Nanobody substitutions against a metallo-beta-lactamase family protein from Bacillales

The target is a metallo-beta-lactamase family protein from Bacillales, possibly one domain of it.

Target sequence: MIRKNHLYQLTFLPRVFPVSCYLIEEEHELTLIDAALPYSTNAILNHEKMIGKPITRIVLTHAHDDHVGSLDSLKNILSEAKVYISEREALILKGDKTILPHESPLPIRGGVPKKVRTIPDVYLKDGDIIGSLQALSTPGHTPGSMSFIDTRDQSIIAGDAFQTRGGIAVSGR
Starting nanobody, numbered sequentially along the chain: QVQLQESGGGLVQAGGSLRLSCAASGNSDLLYFMGWYRQAPGKEREFVAAILGGGSTNYADSVKGRFTISRDNAKNTVYLQMNSLKPEDTAVYYCASGDLDYWGQGTQVTVSS

Backbone model:
């Protein structure tokens, strides 16, 4: 786990298939960005316990199966936590790989989840505020991909989109 | 818990082919990542190839184009097809899963010149 300012980064398979999720510390609670791999549940919950604040929000950058792997397990345990995703990615989360009009004609790369049972609570739009985070629409990797700016220090959490200056960056693939 | 069992190792001449298998059992979440590593005598264990449950693969540069990893999710089995084998591919090959918490016993691959 890597900590910087208000952010805790958890990385799984760091040299072979790096997959990250992030805990964003608020005054009394945590926001989890992405849910990583199916076996990541316990590691995420252990870090919640170590920080000593509850995860109250699960915020998804996009709906690839290696970013939502622990979503159902986490939601079952953290039943009061609210799940946030863009409306476009919510369709992909259900397993729908259909490309919509006006999107890039290229097929959605990577694994799309087939059995996610969690229903999102909040559909994000560009500019929406989630605690200290501001959502930013960054389509490309998937049509509804989101990035998040921590408004306290201007760091950017981009999921698989781009490396960023002054924040945490994750290269796609 | 996970159990991993490699098979398919052996002796082969340079330029030849072998197919390794890794039969896995246990918690299916811990089998989402499966990978092949190898260790030659006197060397550290090194990455060879990996595959995720969704089908995404990665390869070490030294084996790209020669080795192919695949999986059969119904059988919980991962395969490593090794073509155009070289003497430097000689090693014990290990199957791994989870966040590299689970390892098989290894299977010896020997490539003669």
């Amino acid at each position: 786990m890597i900590r910087k300012n208000h952010l805790y980064q958890l990385t799984f398979l760091p040299r072979v298939f790096p997959v990250s999720c992030y805990l964003i510390e608020e005054e009394h609670e945590l926001t989890l960005i992405d849910a990583a791999l199916p076996y990541s549940t316990n590691a995420i919950l252990n870090h919640e316990k170590m920080i000593g604040k509850p995860i109250t929000r699960i915020v998804l950058t996009h709906a690839h199966d290696d970013h939502v792997g622990s979503l159902d397990s986490l939601k079952n345990i953290l039943s009061e936590a609210k799940v946030y995703i863009s409306e476009r990615e919510a369709l992909i989360l259900k397993g729908d790989k259909t490309i919509l009009p006006h999107e890039s004609p290229l097929p959605i790369r990577g694994g799309v989840p087939k059995k996610v049972r969690t229903i999102p609570d909040v559909y994000l739009k560009d500019g929406d505020i989630i605690g200290s985070l501001q959502a930013l629409s960054t389509p490309g990797h998937t049509p509804g991909s989101m990035s998040f700016i921590d408004t306290r220090d201007q760091s950017i959490i981009a999921g698989d989109a781009f490396q960023t200056r002054g924040g945490i960056a994750v290269s796609g693939r | 818990q996970v159990q991993l069992q490699e098979s398919g190792g052996g002796l082969v001449q340079a330029g030849g082919s072998l197919r390794l298998s890794c039969a896995a059992s246990g918690n299916s979440d811990l089998l989402y990542f499966m990978g092949w590593y190898r260790q030659a005598p006197g060397k550290e264990r090194e990455f060879v190839a990996a595959i995720l449950g969704g089908g995404s693969t990665n390869y070490a540069d030294s084996v790209k184009g020669r080795f192919t990893i695949s999986r059969d999710n119904a059988k919980n089995t991962v395969y490593l097809q090794m073509n155009s084998l070289k003497p430097e591919d000689t090693a014990v090959y290990y199957c791994a899963s989870g966040d590299l918490d689970y390892w098989g016993q290894g299977t010896q691959v020997t490539v003669s010149s």

No laboratory measurements were made here; the structures and the effects on binding described below all come from computation.

The first candidate carried p.Asp29Glu, in CDR1 of the binder. It is predicted to weaken binding. In the parent sequence, Asp29 rested against Pro38 and Tyr39 of the target. With Glu29 the model gave no interface that could be trusted, so the new contacts are unknown. Because the negative charge is the same in both residues, the likelier problem is the extra length of glutamate. Asp29 was kept.

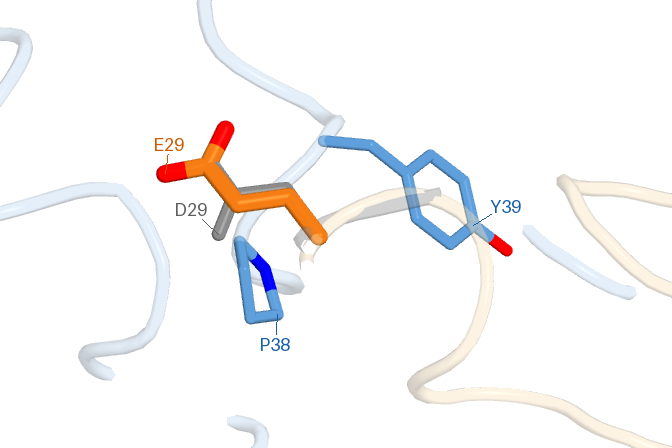
Close-up of p.Asp29Glu, with the old side chain in gray, the new one in orange, and the target's Pro38 and Tyr39 in blue. Throughout, dashed lines are the polar contacts of just the one model drawn; some don't hold up in repeat predictions, and the text doesn't count them.

The next candidate combined p.Phe33Gly/p.Ile51Leu/p.Ser56Tyr, the first in CDR1 and the others in CDR2. Together they are predicted to impair binding severely. Phe33 had been in contact with the target's Leu13, Val16 and Phe17, Ser56 had lain against Phe17, and Ile51 had only grazed that same phenylalanine. The binding mode of the triple variant was not reliably modelled. Glycine has no side chain to replace the phenylalanine ring, which may have contributed, but the three effects cannot be separated here. The parent sequence was unchanged.

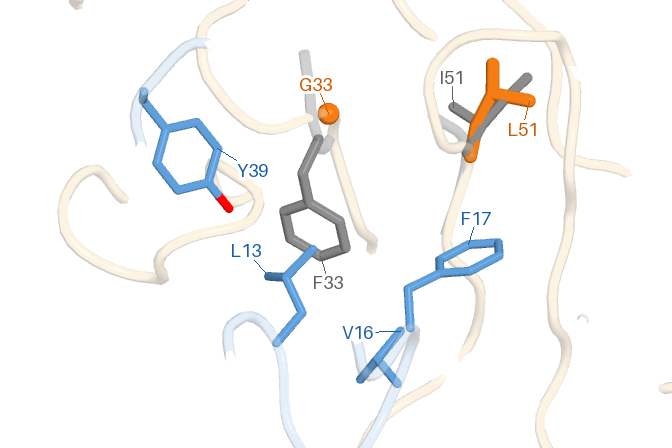
Close-up of p.Phe33Gly and p.Ile51Leu, with the variant laid onto the earlier design's pose and the target's Leu13, Val16, Phe17 and Tyr39 drawn.

Another candidate tested p.Phe33Val alone. Binding is expected to be about the same as for the parent sequence. Val33 kept the contact with the target's Leu13 but lost those with Val16 and Phe17. Elsewhere, the binder's Tyr32 gave up its hydrogen bond to the target's Asp65 and moved against Tyr39, while Ser56 and the backbone of Gly55 formed new hydrogen bonds to Asp65. Asp29 lost Pro38, and Leu30 lost Tyr39. The gains may have offset the losses. Valine was not carried forward, and Phe33 stayed.

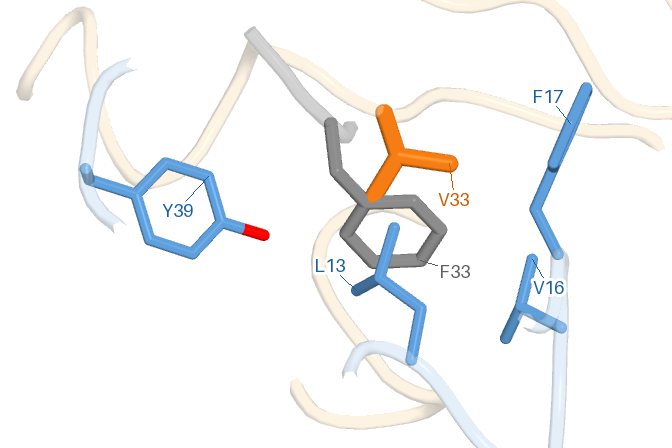
Close-up of p.Phe33Val, with the target's Leu13, Val16, Phe17 and Tyr39 drawn.

The candidate after that carried p.Ile51Leu by itself, in CDR2. It is predicted to strengthen binding, and Leu51 entered the parent sequence. The residue's own contact hardly explains this: isoleucine and leucine both touched the target's Phe17 only marginally. The changes appeared elsewhere, where the binder's Tyr32 now also lay against Asp65 and Asp99 gained a hydrogen bond to Tyr39. How a swap between two similar aliphatic side chains led to them is not clear from the contacts.

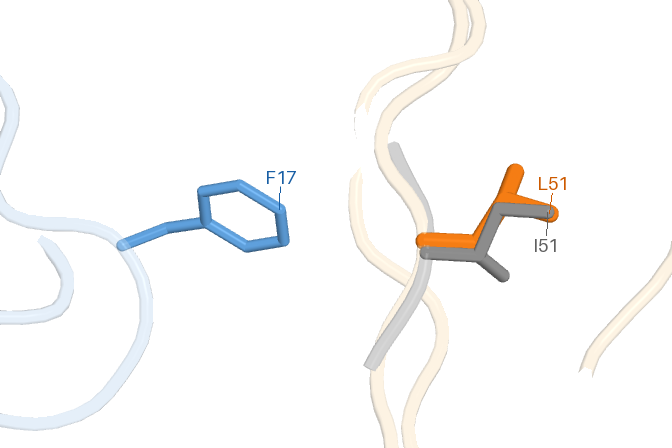
Close-up of p.Ile51Leu, with the target's Phe17 drawn.

On this new parent sequence, a candidate combined p.Leu30Ile/p.Leu52Pro/p.Asp99Asn, in CDR1, CDR2 and CDR3 respectively. The set is predicted to be highly damaging. Before the change, Leu30 sat against the target's Tyr39 and Leu52 against Phe17. Asp99 was the busiest of the three, with its side chain hydrogen-bonded to the backbone of Leu13 and to Tyr39, and also in contact with the Tyr39 ring. No dependable interface was modelled afterwards. Asparagine removes the negative charge at position 99 and proline is a rigid residue in a loop, but either, or both, could be responsible. None of the three was kept.

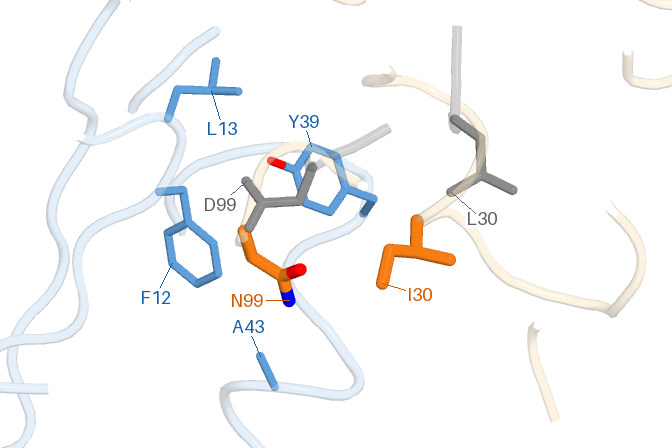
Close-up of p.Asp99Asn and p.Leu30Ile, with the target's Leu13, Phe12, Tyr39 and Ala43 drawn.

Position 99 was then changed alone, as p.Asp99Pro. A large predicted loss of affinity followed. Proline's side chain cannot form hydrogen bonds, so it could not replace the aspartate's bonds to the Leu13 backbone and to Tyr39, which probably accounts for at least part of the loss. The modelled interface was again too uncertain to show what took their place. Asp99 remained.

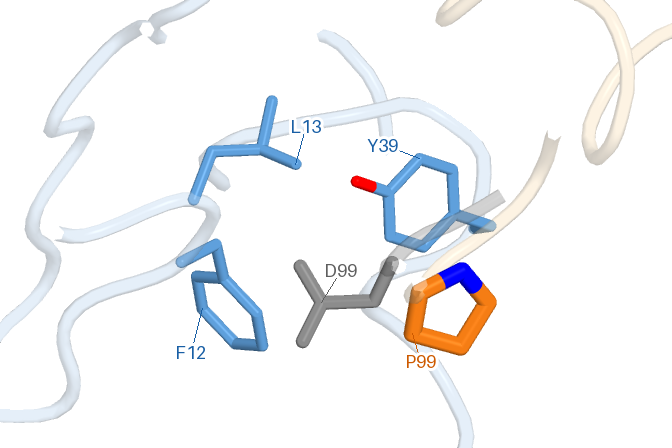
Close-up of p.Asp99Pro, with the target's Phe12, Leu13 and Tyr39 drawn.

A further candidate brought together p.Leu30Gln/p.Thr57Tyr/p.Asp99Glu, one substitution in each CDR. The combination is expected to enhance affinity greatly, and all three residues joined the parent sequence. Gln30 held the same contact with the target's Tyr39 that Leu30 had made, and Tyr57, like Thr57, only skimmed Phe17. The clearest local change was at Glu99, which preserved both hydrogen bonds of Asp99 and the contact with Tyr39 while adding contacts with Phe12 and Leu13. The additional length of glutamate may explain that wider reach. Ala50 lost its firm contact with Phe17. The gain belongs to the set, since nothing in this candidate divides it among the three.

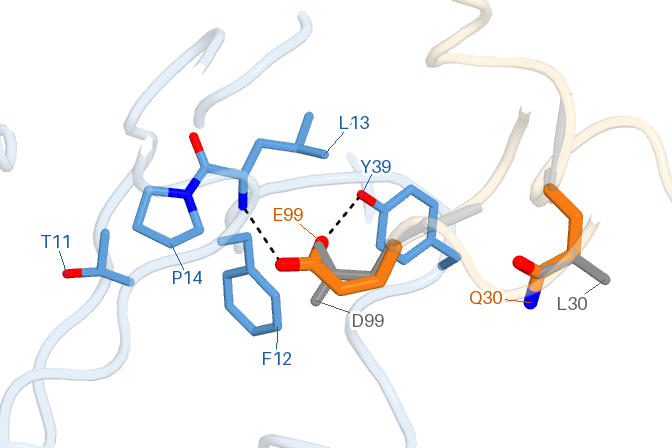
Close-up of p.Asp99Glu and p.Leu30Gln, with the target's Thr11, Phe12, Leu13, Pro14 and Tyr39 drawn.

With those residues in place, a candidate carried p.Leu51Ile/p.Gly53Leu/p.Gly54Leu, all in CDR2. It is predicted to impair binding by a large margin. Leu51 had only marginal contact with the target's Phe17, Gly53 with Asp65, and Gly54 with Asp65, Gly110 and Gly111. The altered loop had no reliable modelled pose. Two bulky, greasy side chains beside a charged aspartate seem a poor match, although the reversal at position 51 could also have contributed. The parent sequence stood.

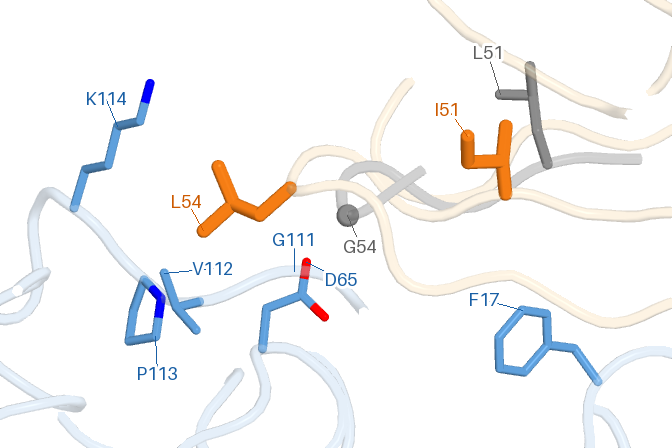
Close-up of p.Gly54Leu and p.Leu51Ile, with the target's Phe17, Asp65, Gly111, Val112, Pro113 and Lys114 drawn.

Next came p.Tyr32Gln/p.Phe33Ile/p.Leu52His, spanning CDR1 and CDR2. This candidate is predicted to bind far more weakly. It was also modelled in a different place on the target. Tyr32 had contacted Leu37, Pro38 and Asp65, whereas Gln32 met Tyr8 and hydrogen-bonded to the backbone of Gln9. Ile33 exchanged Leu13, Val16 and Phe17 for Met50 and Ile51. His52 left Phe17, lay against Ile51, and formed hydrogen bonds to Tyr8 and to the backbone of Ile51. Replacing two aromatic residues and a leucine may have removed what held the original pose, but the share of each is unknown. All three were dropped.

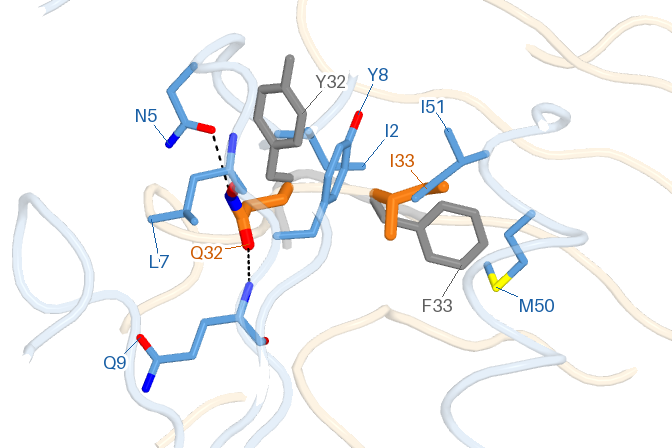
Close-up of p.Tyr32Gln and p.Phe33Ile, with the old binder laid onto the new pose and the target's Ile2, Asn5, Leu7, Tyr8, Gln9, Met50 and Ile51 drawn.

The following candidate joined p.Asp29Tyr/p.Leu52Phe/p.Gly54Lys, the first in CDR1 and the others in CDR2. The outcome is a large predicted loss. Asp29 had been against the target's Pro38, Leu52 against Phe17, and Gly54 at the margin of Asp65, Gly110 and Gly111. Lysine might have been attracted to the negative charge of Asp65, yet any such benefit did not rescue the candidate, whose interface could not be modelled with confidence. All three new side chains are larger than the old ones, so crowding is possible. None was retained.

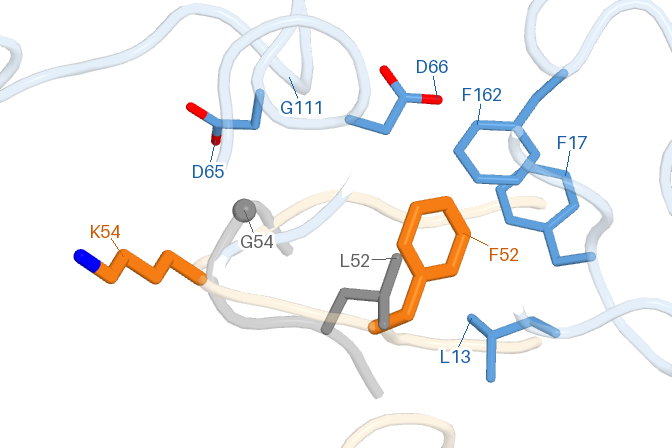
Close-up of p.Leu52Phe and p.Gly54Lys, with the target's Leu13, Phe17, Asp65, Asp66, Gly111 and Phe162 drawn.

Position 52 was next examined alone, through p.Leu52Tyr. This is predicted to be strongly damaging. Leu52 supplied a compact hydrophobic contact with the target's Phe17. Tyrosine is bulkier and has a polar hydroxyl, either of which may fit poorly here, though the pose was too uncertain to tell. Leu52 was kept.

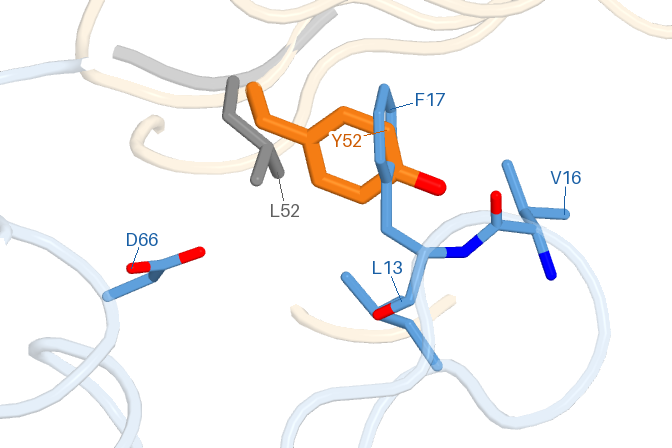
Close-up of p.Leu52Tyr, with the variant laid onto the earlier design's pose and the target's Leu13, Val16, Phe17 and Asp66 drawn.

Another single substitution, p.Tyr32Arg in CDR1, is expected to reduce affinity sharply. The tyrosine was in contact with the target's Leu37, Pro38 and Asp65. Arginine's positive charge could in principle suit Asp65, but it lacks the aromatic ring that faced Leu37 and Pro38, and that loss may have mattered more. No trustworthy pose was available to check this. Tyr32 stayed in the parent sequence.

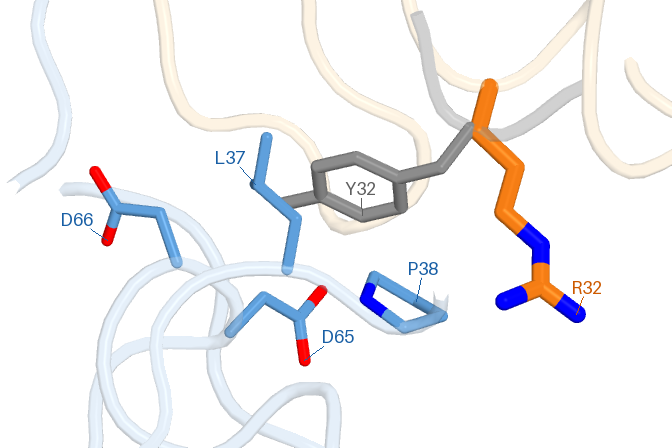
Close-up of p.Tyr32Arg, with the target's Leu37, Pro38, Asp65 and Asp66 drawn.

In CDR3, a candidate carried p.Gly98Ala. Adding this single methyl group is predicted to weaken binding greatly. Gly98 used its backbone, not a side chain, to hydrogen-bond to the target's Tyr39. Even a small side chain may be too much at this point, although the variant's interface was not modelled clearly enough to confirm that the bond was lost. The glycine was retained.

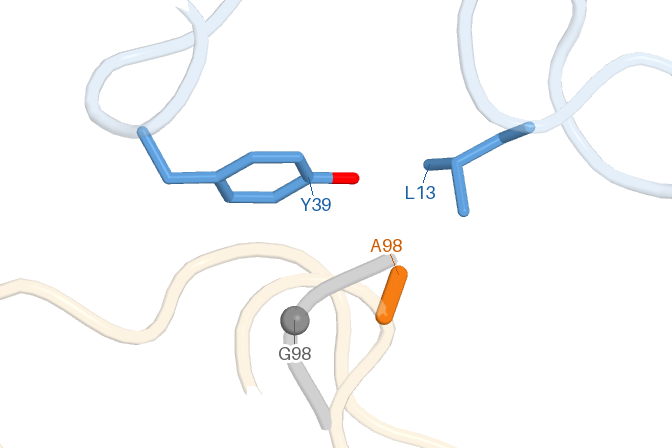
Close-up of p.Gly98Ala, with the target's Leu13 and Tyr39 drawn.

Position 33 returned with p.Phe33Ile as the only change. It is predicted to be highly damaging. The phenylalanine had touched the target's Leu13, Val16 and Phe17, while the isoleucine variant gave no dependable pose. Loss of the aromatic ring is a tempting reason, but it is not sufficient: valine lacks the ring too, and was predicted to be neutral in the starting sequence. The surrounding sequence had changed since then, and the contacts do not settle the difference. Phe33 remained.

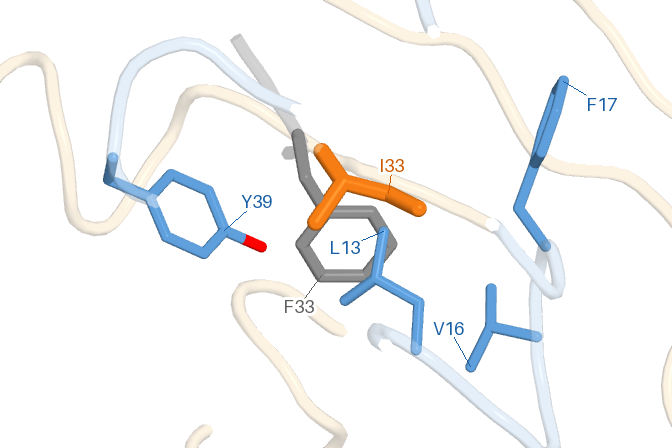
Close-up of p.Phe33Ile, with the target's Leu13, Val16, Phe17 and Tyr39 drawn.

The candidate with p.Tyr57His, in CDR2, is predicted to be tolerated, with binding essentially unchanged. Both side chains met the target's Phe17 only in passing, which is consistent with a position that has little direct influence. Tyr57 was kept.

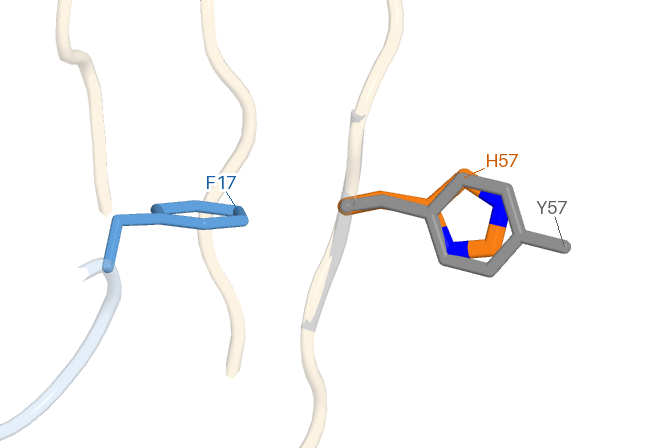
Close-up of p.Tyr57His, with the target's Phe17 drawn.

A triple candidate then combined p.Gly54Ser/p.Ser56Leu/p.Glu99Asp, two substitutions in CDR2 and one in CDR3. It is predicted to impair binding severely. Ser54 kept slight contact with the target's Asp65 and Gly111 but not with Gly110. Leu56 made less of Phe17 than Ser56 had. Asp99 retained both hydrogen bonds and its contact with Tyr39, but lost Phe12 and Leu13, as might be expected of a shorter side chain. The candidate alone cannot show which change cost most, and the parent sequence did not move.

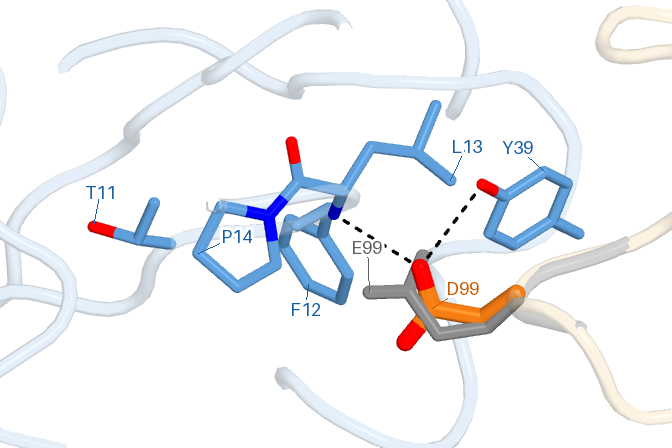
Close-up of p.Glu99Asp, with the target's Thr11, Phe12, Leu13, Pro14 and Tyr39 drawn.

Then came p.Asp29Met/p.Ala50Leu/p.Ser56Ile, in CDR1 and CDR2. A large predicted loss resulted. Asp29 had contacted the target's Pro38, Ser56 had contacted Phe17, and Ala50 had stood at the edge of Val16 and Phe17. Each substitution put in a larger hydrophobic side chain, and crowding could be the reason, but the interface was not confidently modelled and the effects remain entangled. All three original residues were kept.

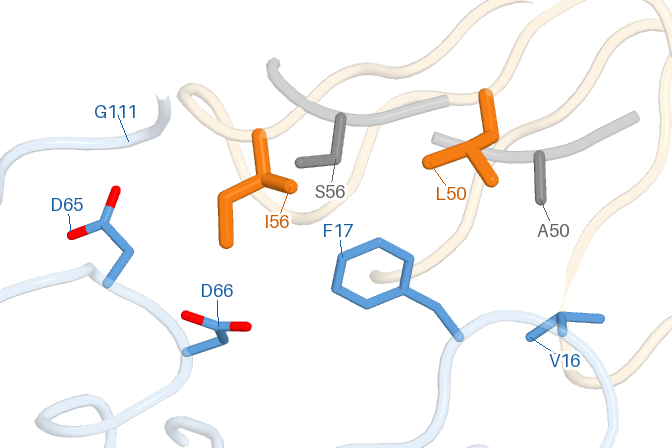
Close-up of p.Ser56Ile and p.Ala50Leu, with the target's Val16, Phe17, Asp65, Asp66 and Gly111 drawn.

The last candidate carried p.Glu99Asp alone. It is predicted to weaken binding greatly. Asp99 still formed hydrogen bonds to the Leu13 backbone and to Tyr39 and still touched Phe12 and Tyr39; only the contact with the Leu13 side chain disappeared. The charge was unchanged, so the shorter side chain is the probable cause, although so small a change in contacts does not fully account for so large an effect. Glu99 stayed.

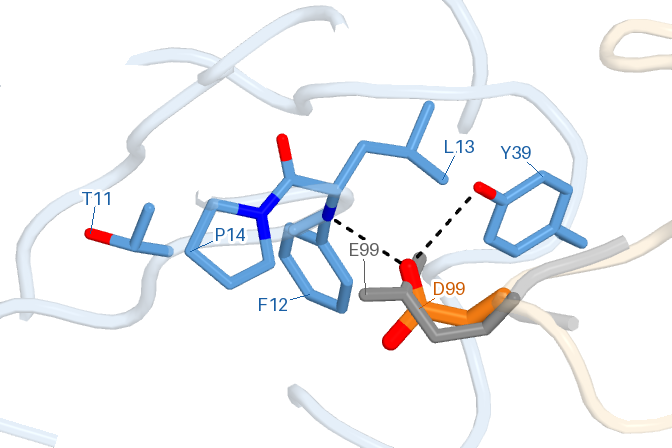
Close-up of p.Glu99Asp, with the target's Thr11, Phe12, Leu13, Pro14 and Tyr39 drawn.

The best design was therefore the parent sequence carrying p.Leu30Gln/p.Ile51Leu/p.Thr57Tyr/p.Asp99Glu, which is predicted to bind far more strongly than the starting nanobody.

Final sequence: QVQLQESGGGLVQAGGSLRLSCAASGNSDQLYFMGWYRQAPGKEREFVAALLGGGSYNYADSVKGRFTISRDNAKNTVYLQMNSLKPEDTAVYYCASGELDYWGQGTQVTVSS

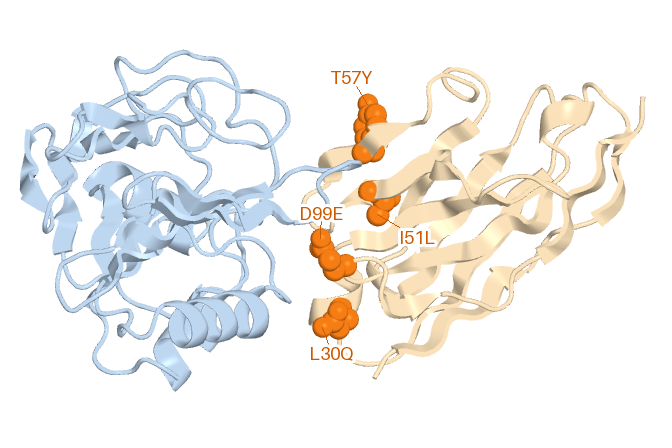
The whole final complex, with the target in pale blue, the binder in pale orange, and the side chains that differ from the start as orange spheres.

For this target, the predictions favor a binder that covers the hydrophobic patch of Leu13, Val16 and Phe17 and also engages Tyr39. At position 99 they favor glutamate, which combines negative charge with reach; aspartate was much weaker in the final background, and proline was damaging in an earlier one. Position 98 favors glycine, since even alanine was costly. Position 32 favors tyrosine against Leu37, Pro38 and Asp65, with arginine a poor replacement. Position 52 favors leucine against Phe17, not tyrosine.

Phenylalanine is the safest choice at position 33: valine was neutral in the starting sequence, but isoleucine was damaging later. Aspartate is preferred to glutamate at position 29, and leucine to isoleucine at position 51. Gln30 and Tyr57 arrived together with Glu99, so their separate value is unproven, and histidine did equally well at position 57. Phe47, against Val16, and Asn58, which hydrogen-bonds to the Val16 backbone and touches Phe17, were never varied, but their contacts argue for leaving them alone. Larger side chains at positions 50, 53, 54 and 56 appeared only in combinations that fared badly, so keeping those residues small is a reasonable caution, not an established rule.